# Designing a minibinder for a Paracoccus ArsR/SmtB regulator

The target is a metalloregulator ArsR/SmtB family transcription factor from an unclassified Paracoccus.

Target sequence, possibly one domain of the protein: MSGSEGIARFSLGALLFGRMSPAGLDIPTAQADPAARSAAIEEAANIFKTLGHEGRLLILCHLAQGERSVGELEGMLDARQSAVSQQLARLRIEGLVTARRDGKTIYYSLRDPRIGELLMCYARIFGNSQDRPA

Starting binder: DEEFERERKKVLRKFHELSDKTEDAYELYKDKPFSKEQLEEFERQEKEHEELEELFKEYVPDQFEEALIVFKASKKNLEELKAQAQ

This is the structural model for those sequences.
């Protein structure tokens, strides 16, 4: 019998430092077609515009951590149900959230996992900056 | 068809833009005086929302019930602003 062990050693340093471009950011418009590149940038700009609203950003940040009902969001935001429902309707129409029924309760969650990644990056940058270690 | 899909995208774009415009106007002017020109702008926004609601029903029927939540909130905000003028 033979035991073989793959080299499981991917250095954490190589992961952190060896795969970034010199600018530290790859823009997802590598296509040669200028119209396709412009459309991709426009889509991203629209997403950032949506994220630039305090109420919508806060809702999306909570949804990035897991699905929530309107009642849960209302409690988390200390806001009236009608205000939360209006912002959820906007987010659903914009395609950023989706709804699931469970009995009488409707749960909302992020629709596009890329938005979850963006929101986690935001929370890390701004949340960690504000949580200074003692 | 291509023309329908193009109109659908236009309606969705206008919906987002007008919704933001009305929300911004409400936050800026709720509780402070504004000019007659601003009052005319609020009345114009009311008409734009009414026209957009019809277009939304025609080109984005699958999301119309959800959009009504936003249309009603926008109309309420504009009505509150106009009531301040009296």
């Amino acid at each position: 019998m033979s035991g073989s062990e793959g080299i499981a050693r991917f250095s954490l340093g190589a992961l952190l430092f060896g795969r970034m471009s010199p600018a530290g950011l790859d823009i997802p418009t590598a296509q040669a077609d200028p119209a396709a590149r412009s459309a991709a940038i426009e889509e991203a700009a629209n997403i950032f515009k949506t994220l630039g609203h305090e109420g919508r950003l806060l809702i999306l940040c909570h949804l990035a951590q897991g699905e929530r009902s309107v009642g849960e969001l209302e409690g988390m935001l200390d806001a009236r149900q009608s205000a939360v429902s209006q912002q959820l309707a906007r987010l659903r129409i914009e395609g950023l959230v989706t709804a699931r029924r469970d009995g009488k309760t409707i749960y909302y969650s992020l629709r596009d996992p890329r938005i979850g990644e963006l929101l986690m990056c935001y929370a890390r940058i701004f949340g960690n900056s504000q949580d200074r270690p003692a | 068809d291509e023309e329908f899909e193009r109109e659908r995208k236009k309606v969705l774009r206008k919906f987002h833009e007008l919704s933001d415009k009305t929300e911004d106007a409400y936050e800026l002017y709720k509780d402070k005086p504004f000019s007659k020109e601003q009052l005319e702008e609020f009345e114009r926004q009311e008409k734009e929302h009414e026209e957009l609601e019809e277009l939304f029903k025609e080109y984005v029927p699958d999301q119309f019930e959800e959009a009504l939540i936003v249309f009603k909130a926008s109309k309420k905000n504009l009505e509150e602003l106009k009531a301040q003028a009296q």

Every structure and binding effect described here is a computational prediction, not a measurement.

## 1. What does H16F+E66D do to the starting binder?

Result: The pair is predicted to strengthen binding, and this design becomes the reference, the one that further substitutions build on.

In the binder's first helix, H16 rests against target I93 and E94 and hydrogen-bonds to E94. Phenylalanine gives up that bond but keeps both neighbours and reaches target R90, which binder S19 stops pressing against. In helix 3, the shorter D66 retains the salt bridge to target R92 and the packing with A89 and I93. A more hydrophobic ring beside I93 may explain the gain, though neither substitution is tested alone.

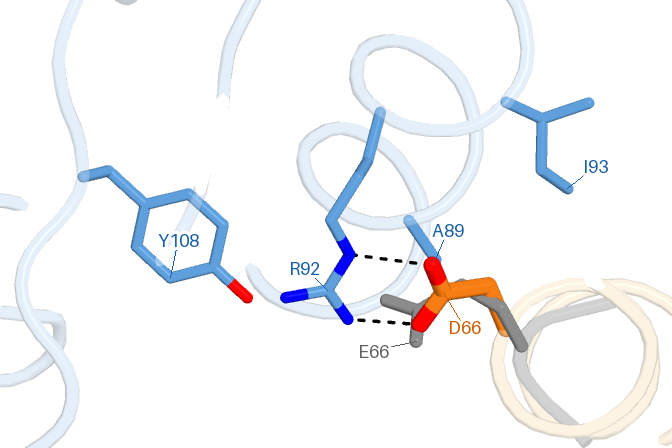
E66D, with the old side chain gray, the new one orange, and target A89, R92, I93 and Y108 blue. Dashes in these pictures mark polar contacts in a single prediction; only those that persist from model to model count as bonds in the text.

## 2. How does F16P+I69L+A73L fare?

Result: The predicted loss is large.

In the reference, F16 meets target R90, I93 and E94, while I69 and A73 in helix 3 meet target A89 and Q86, respectively. The variant cannot be placed reliably, so its contacts are unknown. Proline is a plausible culprit, since it lacks the backbone hydrogen-bond donor that helix 1 needs.

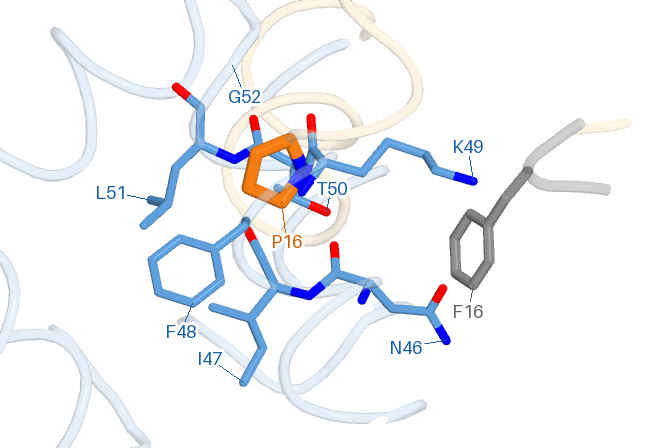
F16P, with the variant laid onto the reference pose, near target N46 through G52.

## 3. What happens with E23D+F56Y+I69L?

Result: This design is less likely to bind, by the model.

Shortening E23 in helix 1 removes its hydrogen bond to target H53. In helix 2, F56 leans on target I93, which the more polar tyrosine only grazes. Position 69 keeps its contact with target A89. Either weakened contact could contribute.

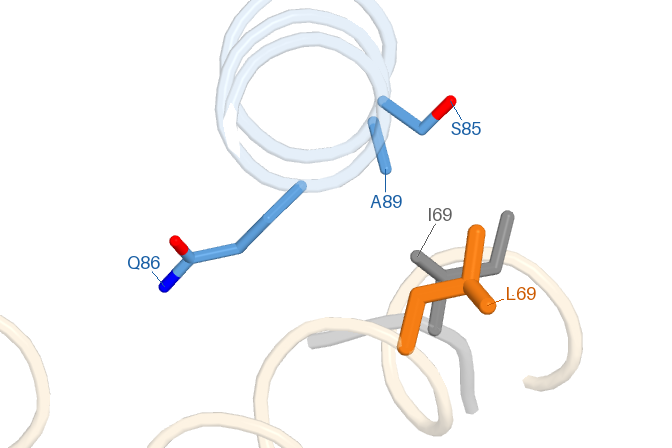
I69L beside target S85, Q86 and A89.

## 4. Does S19E+V70I make a difference?

Result: The pair is predicted to be harmless but no better, so the reference stays.

In helix 3, V70 lies against target R90, and the larger isoleucine also reaches A89. Position 19 in helix 1 only brushes the target before and after, while binder E23 gains a salt bridge to target R56. The added contacts bring no clear benefit.

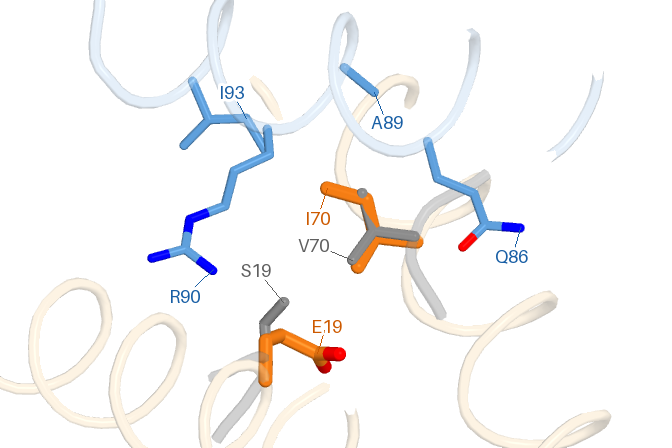
V70I and S19E with target Q86, A89, R90 and I93.

## 5. What about E23D+V70I?

Result: The predicted effect is about neutral, and neither substitution is kept.

D23 again loses the hydrogen bond to target H53, and I70 again adds target A89. Either that bond is dispensable here or the extra packing offsets its loss. This suggests that F56Y or I69L contributed to the setback in design 3.

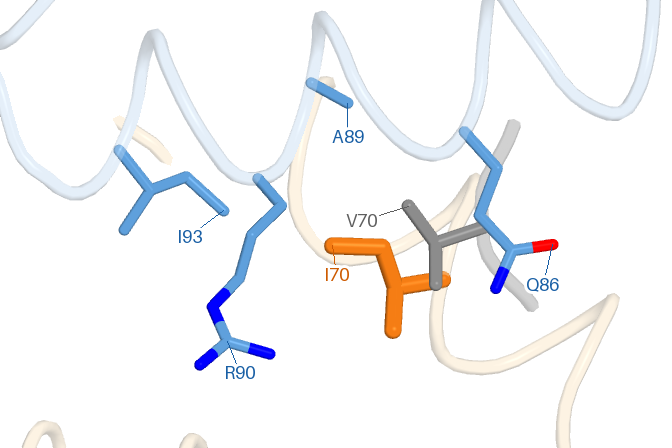
V70I among target Q86, A89, R90 and I93.

## 6. Where does F15M+F16M+E23Q lead?

Result: These helix 1 substitutions are predicted to weaken binding.

M15 still meets target I93, as F15 does, but M16 lets go of I93 and holds only R90 and E94. Q23 loses the hydrogen bond to target H53, while binder V70 picks up target A89. Flexible methionines may cover I93 less well than rigid rings, although the change at 23 could matter too.

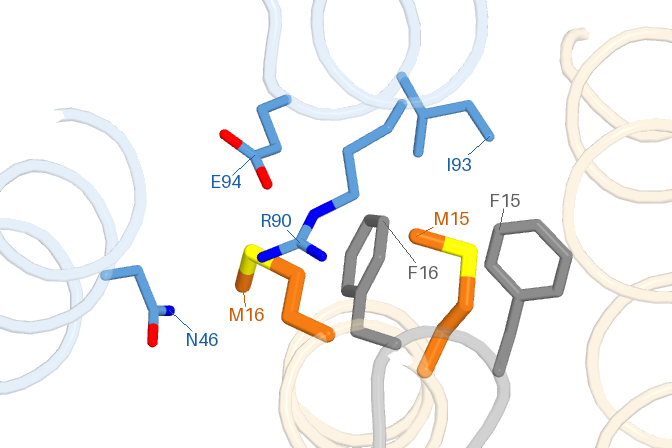
F16M and F15M with target N46, R90, I93 and E94.

## 7. What is the effect of F16Y+D66E+I69T?

Result: The predicted effect is negative.

Y16 makes a hydrogen bond with target R90 that involves the backbone, but loses I93. E66 keeps the same partners as D66, and T69 touches target S85 as well as A89. Binder S19 also gains a hydrogen bond to target R90. The new polar contacts may be a poor trade for hydrophobic cover over I93 and A89.

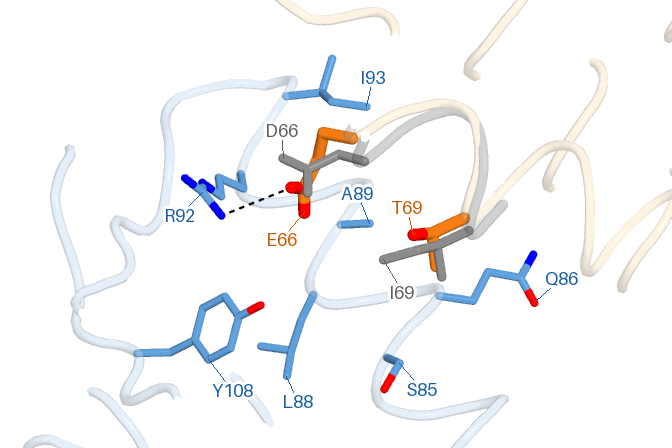
D66E and I69T near target S85, A89, R92 and I93.

## 8. How do the rings of F15W+F56H compare?

Result: Together they bring a predicted loss.

Both phenylalanines sit against target I93. The bulkier W15 still does, but the smaller, more polar H56 has no lasting contact. A new salt bridge from binder E17 to target K49 is apparently not enough to compensate. As in design 3, loosening position 56 from I93 accompanies a poorer outcome.

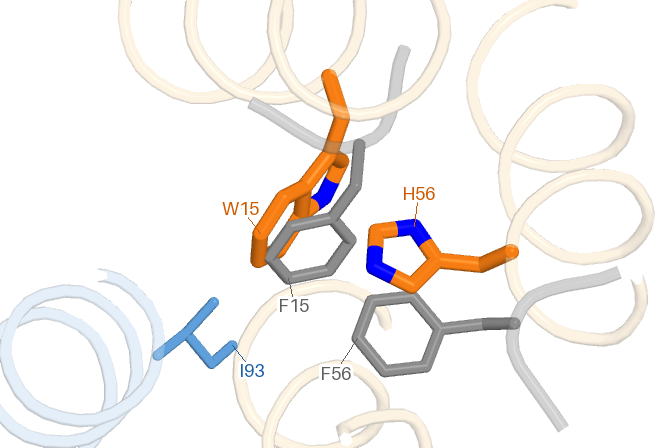
F15W and F56H around target I93.

## 9. Does Y29N+E43A+S74V matter?

Result: The combination is predicted to be harmful.

These positions lie in helices 1, 2 and 3, respectively, and none holds a stable contact with the target before or after. The contacts do not explain the outcome; an effect on the binder's own fold is one possibility.

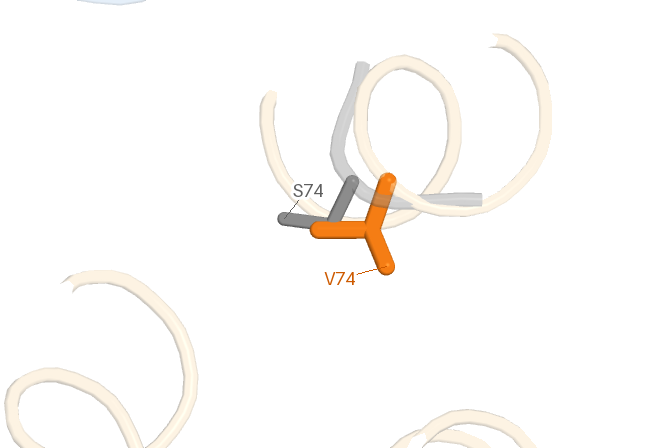
S74V, with no target residue close enough to be drawn.

## 10. What comes of S19E+A73S+K76E?

Result: This is a predicted gain, and all three substitutions enter the new reference.

Locally, little changes. E19 only skims target R90, S73 rests on target Q86 as alanine did, and position 76 in helix 3 stays out of steady contact. Elsewhere, binder E23 gains salt bridges to target R56 and R90, and binder I69 reaches target Q86.

A more negative binder may suit this arginine-rich surface. S19E brought no gain alongside V70I in design 4, however, and no single substitution can take the credit.

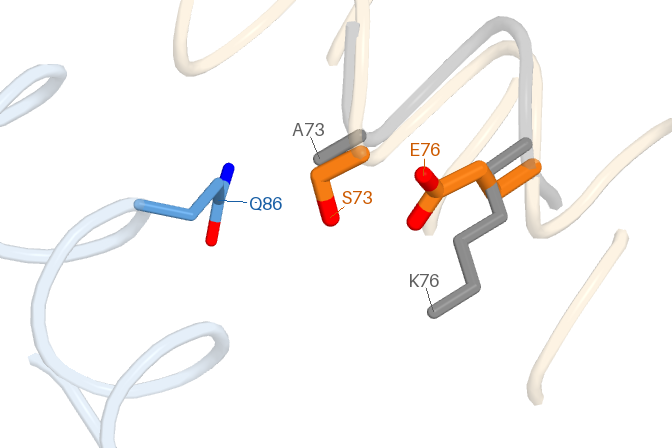
A73S and K76E with target Q86.

## 11. How does the reference respond to K30Y+V70I?

Result: By the model, it becomes less likely to bind.

V70 now touches target A89 and R90. Isoleucine adds Q86, but binder I69 loses that same partner. Position 30, in a loop, has no steady target contact either way. V70I was tolerated in designs 4 and 5, so the cause may be K30Y or the changed background.

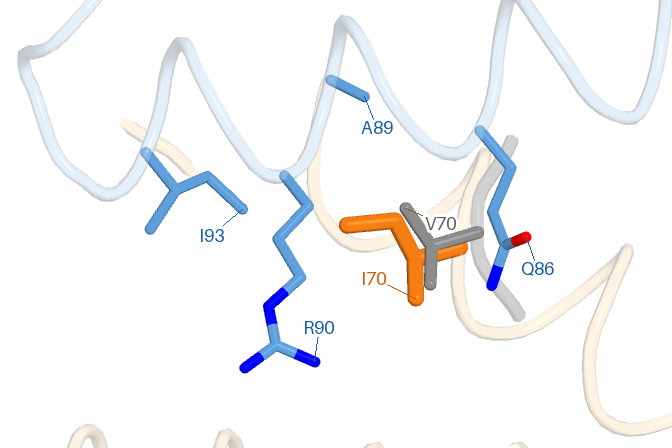
V70I next to target Q86, A89, R90 and I93.

## 12. What does E19Q+E23Q+Q63L change?

Result: Binding is predicted to weaken.

Neutral Q23 forfeits the salt bridges to target R56 and R90 and the hydrogen bond to H53. In the loop before helix 3, Q63 hydrogen-bonds to the backbone of target I93; leucine keeps the packing, but its side chain cannot make that bond. Position 19 remains marginal. The lost polar contacts are the likely cost.

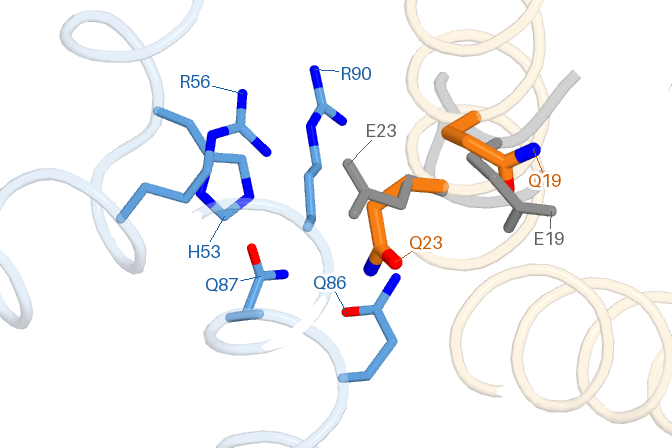
E23Q and E19Q with target H53, R56, Q86, Q87 and R90.

## 13. How does D66E+I69V+S73A turn out?

Result: Its predicted effect is negative.

Positions 66 and 73 return to their starting residues with unchanged partners. The smaller V69 keeps target A89 but trades Q86 for S85, while binder S74 gains a hydrogen bond to target Q86. The contacts give no clear cause, though design 7 also paired E66 with a smaller residue at 69 and fell behind.

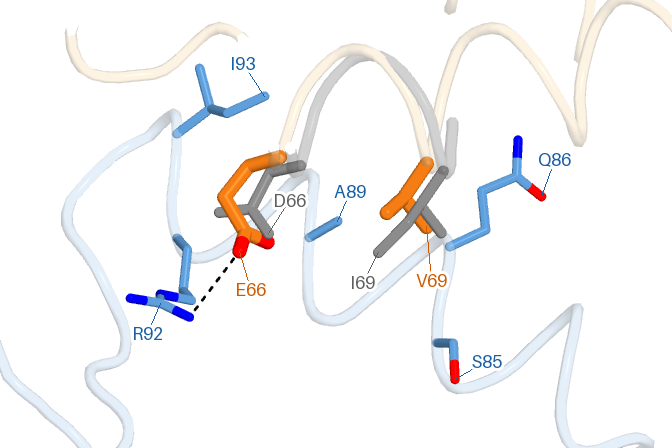
D66E and I69V beside target S85, Q86, A89, R92 and I93.

## 14. What does L52I+V70I+S74L do?

Result: Predicted binding is essentially unchanged, and the reference stays.

Position 52 in helix 2 remains off the interface. I70 adds target Q86, which L74 just grazes. Binder E19 now bonds to target Q86 and R90, and binder I69 reaches target S85. In exchange, binder F15 leaves target I93, and the salt bridges from binder D20 to target K49 and binder E23 to target R56 disappear. The changes appear to cancel.

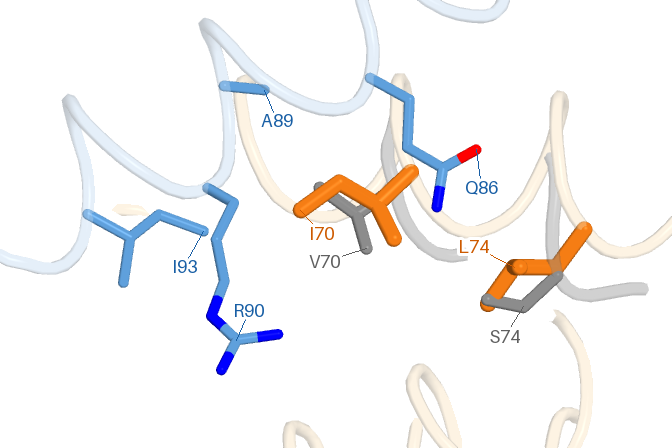
V70I and S74L with target Q86, A89, R90 and I93.

## 15. What follows from F15N+F16V+A67I?

Result: The set is predicted to be very harmful.

Polar N15 hardly reaches target I93, and the short V16 retains only target E94. Binder I69 also loses target Q86. In helix 3, I67 presses on I93, which alanine only brushed, but this apparently cannot replace the aromatic rings.

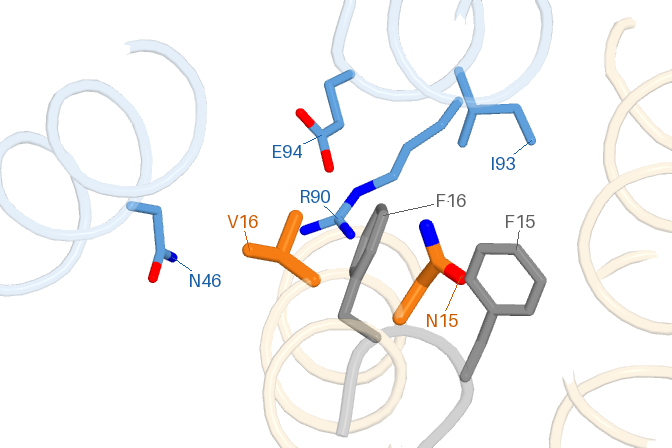
F16V and F15N near target N46, R90, I93 and E94.

## 16. How does E2Q+Q63M+A67I compare?

Result: It brings a large predicted loss.

Position 2, at the start of helix 1, makes no stable target contact. M63 stays against target I93 but loses glutamine's hydrogen bond to its backbone, while I67 moves into fuller contact with I93. Both designs containing A67I fare very poorly, hinting at crowding there, though neither isolates it.

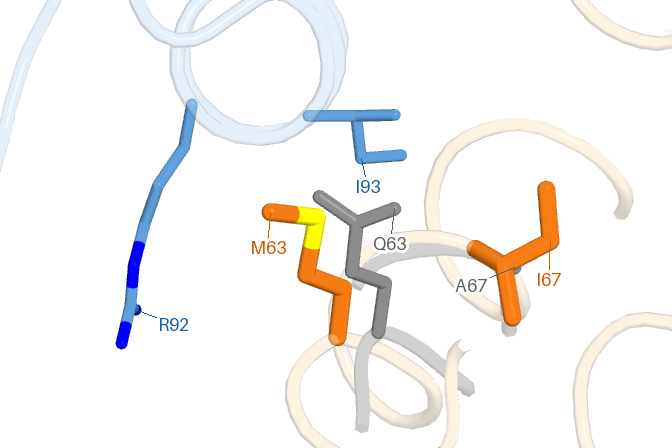
Q63M and A67I beside target R92 and I93.

## 17. What happens with F16M+E23W+I69W?

Result: This design is far less likely to bind, by the model.

No dependable bound arrangement emerges, so the new contacts are unknown. The substitutions remove a ring from target I93 and E94, an acid from target H53, R56 and R90, and a compact side chain from target Q86 and A89. The tryptophans may also be too bulky to fit.

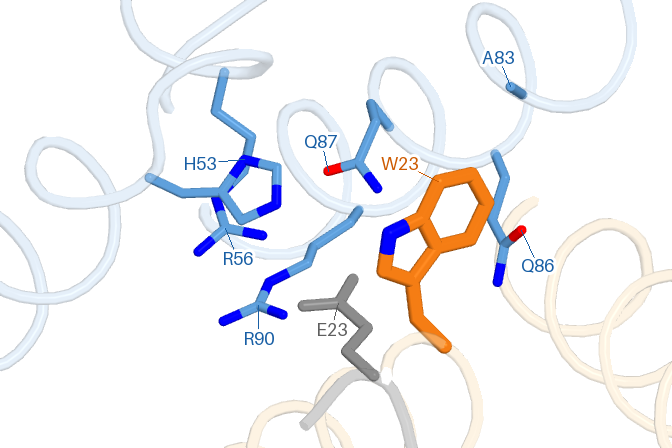
E23W with target H53, R56, Q86, Q87 and R90.

## 18. What does trading charges for leucines in R13L+D66L do?

Result: The trade is predicted to weaken binding.

R13 in helix 1 forms a salt bridge with target E42, whereas leucine merely brushes target N46. L66 preserves the packing with target A89, R92 and I93 but cannot pair with the charge of R92. Binder D20 gains a salt bridge to target R56, and binder E23 a hydrogen bond to target Q87, seemingly too little in return. Binder I69 also slips off target Q86.

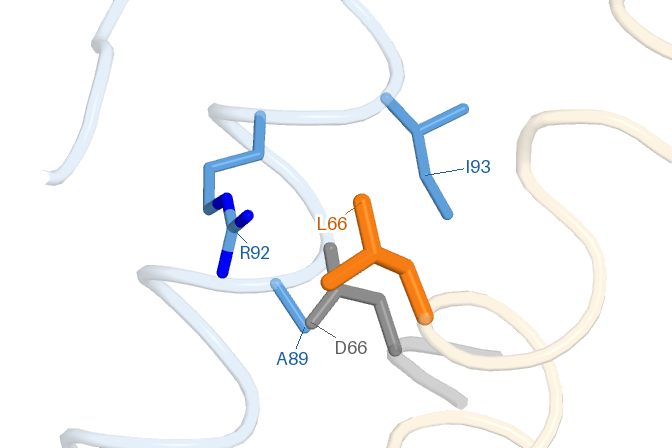
D66L against target A89, R92 and I93.

## 19. How does R13Y+D20E+D66S fare?

Result: The outcome is a predicted loss.

Y13 loses the salt bridge to target E42, and S66 loses target R92 while keeping A89 and I93. In helix 1, D20 pairs with target K49 and R90, but the longer glutamate holds only K49. Binder Q63 also loses its bond to the backbone of target I93. The thinner polar network probably accounts for the decline.

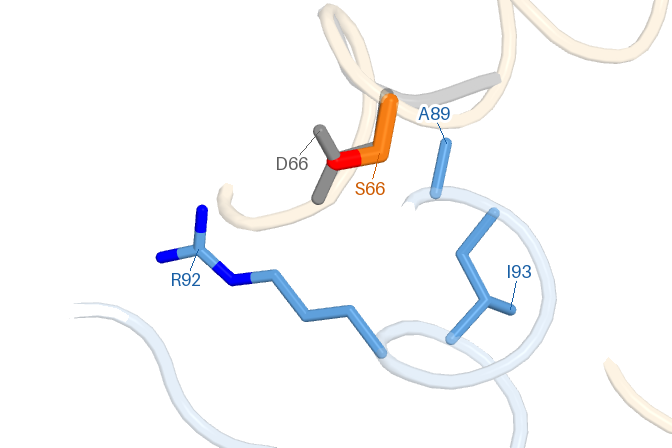
D66S with target A89, R92 and I93.

## What this target wants from a binder

The best design overall is design 10, which carries H16F+S19E+E66D+A73S+K76E. By the model, it is far more likely to bind than the starting binder, and its interface is predicted with confidence.

Final binder: DEEFERERKKVLRKFFELEDKTEDAYELYKDKPFSKEQLEEFERQEKEHEELEELFKEYVPDQFEDALIVFKSSKENLEELKAQAQ

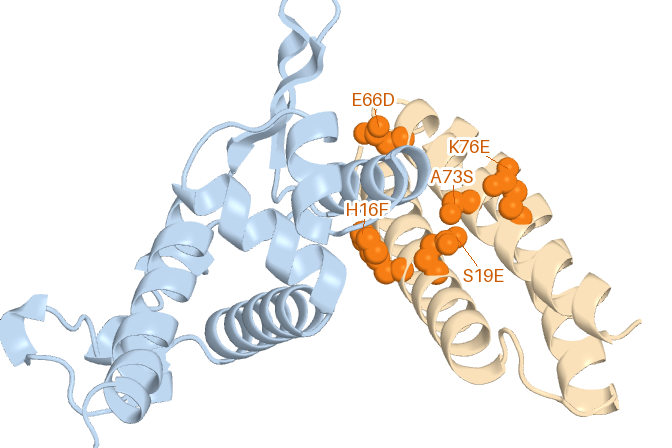
The whole final complex, with the target pale blue, the binder pale orange and the side chains that differ from the start as orange spheres.

The predictions favor hydrophobic cover around target I93, supplied by binder F15, F16 and F56, with Q63 bonding to the target backbone there. Every design that replaces one of these residues falls behind. Along helix 3, moderately sized I69 and V70 and a small residue at 73 fit over target Q86, A89 and R90. Isoleucine at 70 is usually tolerated but brings no predicted gain.

Around that patch, the predictions favor complementary charges: binder R13 for target E42, binder D20 for target K49 and R90, binder D66 for target R92, and binder E23 for target R56 and R90, with a hydrogen bond to H53. Aspartate at 23 is tolerated in one early design, while every design with an uncharged residue there does worse.

Because the substitutions come in groups, each preference is an inference. With that limit, the predictions argue against proline in helix 1, extra bulk at 67, tryptophans at 23 and 69, and giving up the phenylalanines or salt bridges. They also suggest caution away from the interface, where substitutions can weaken predicted binding without any steady contact with the target.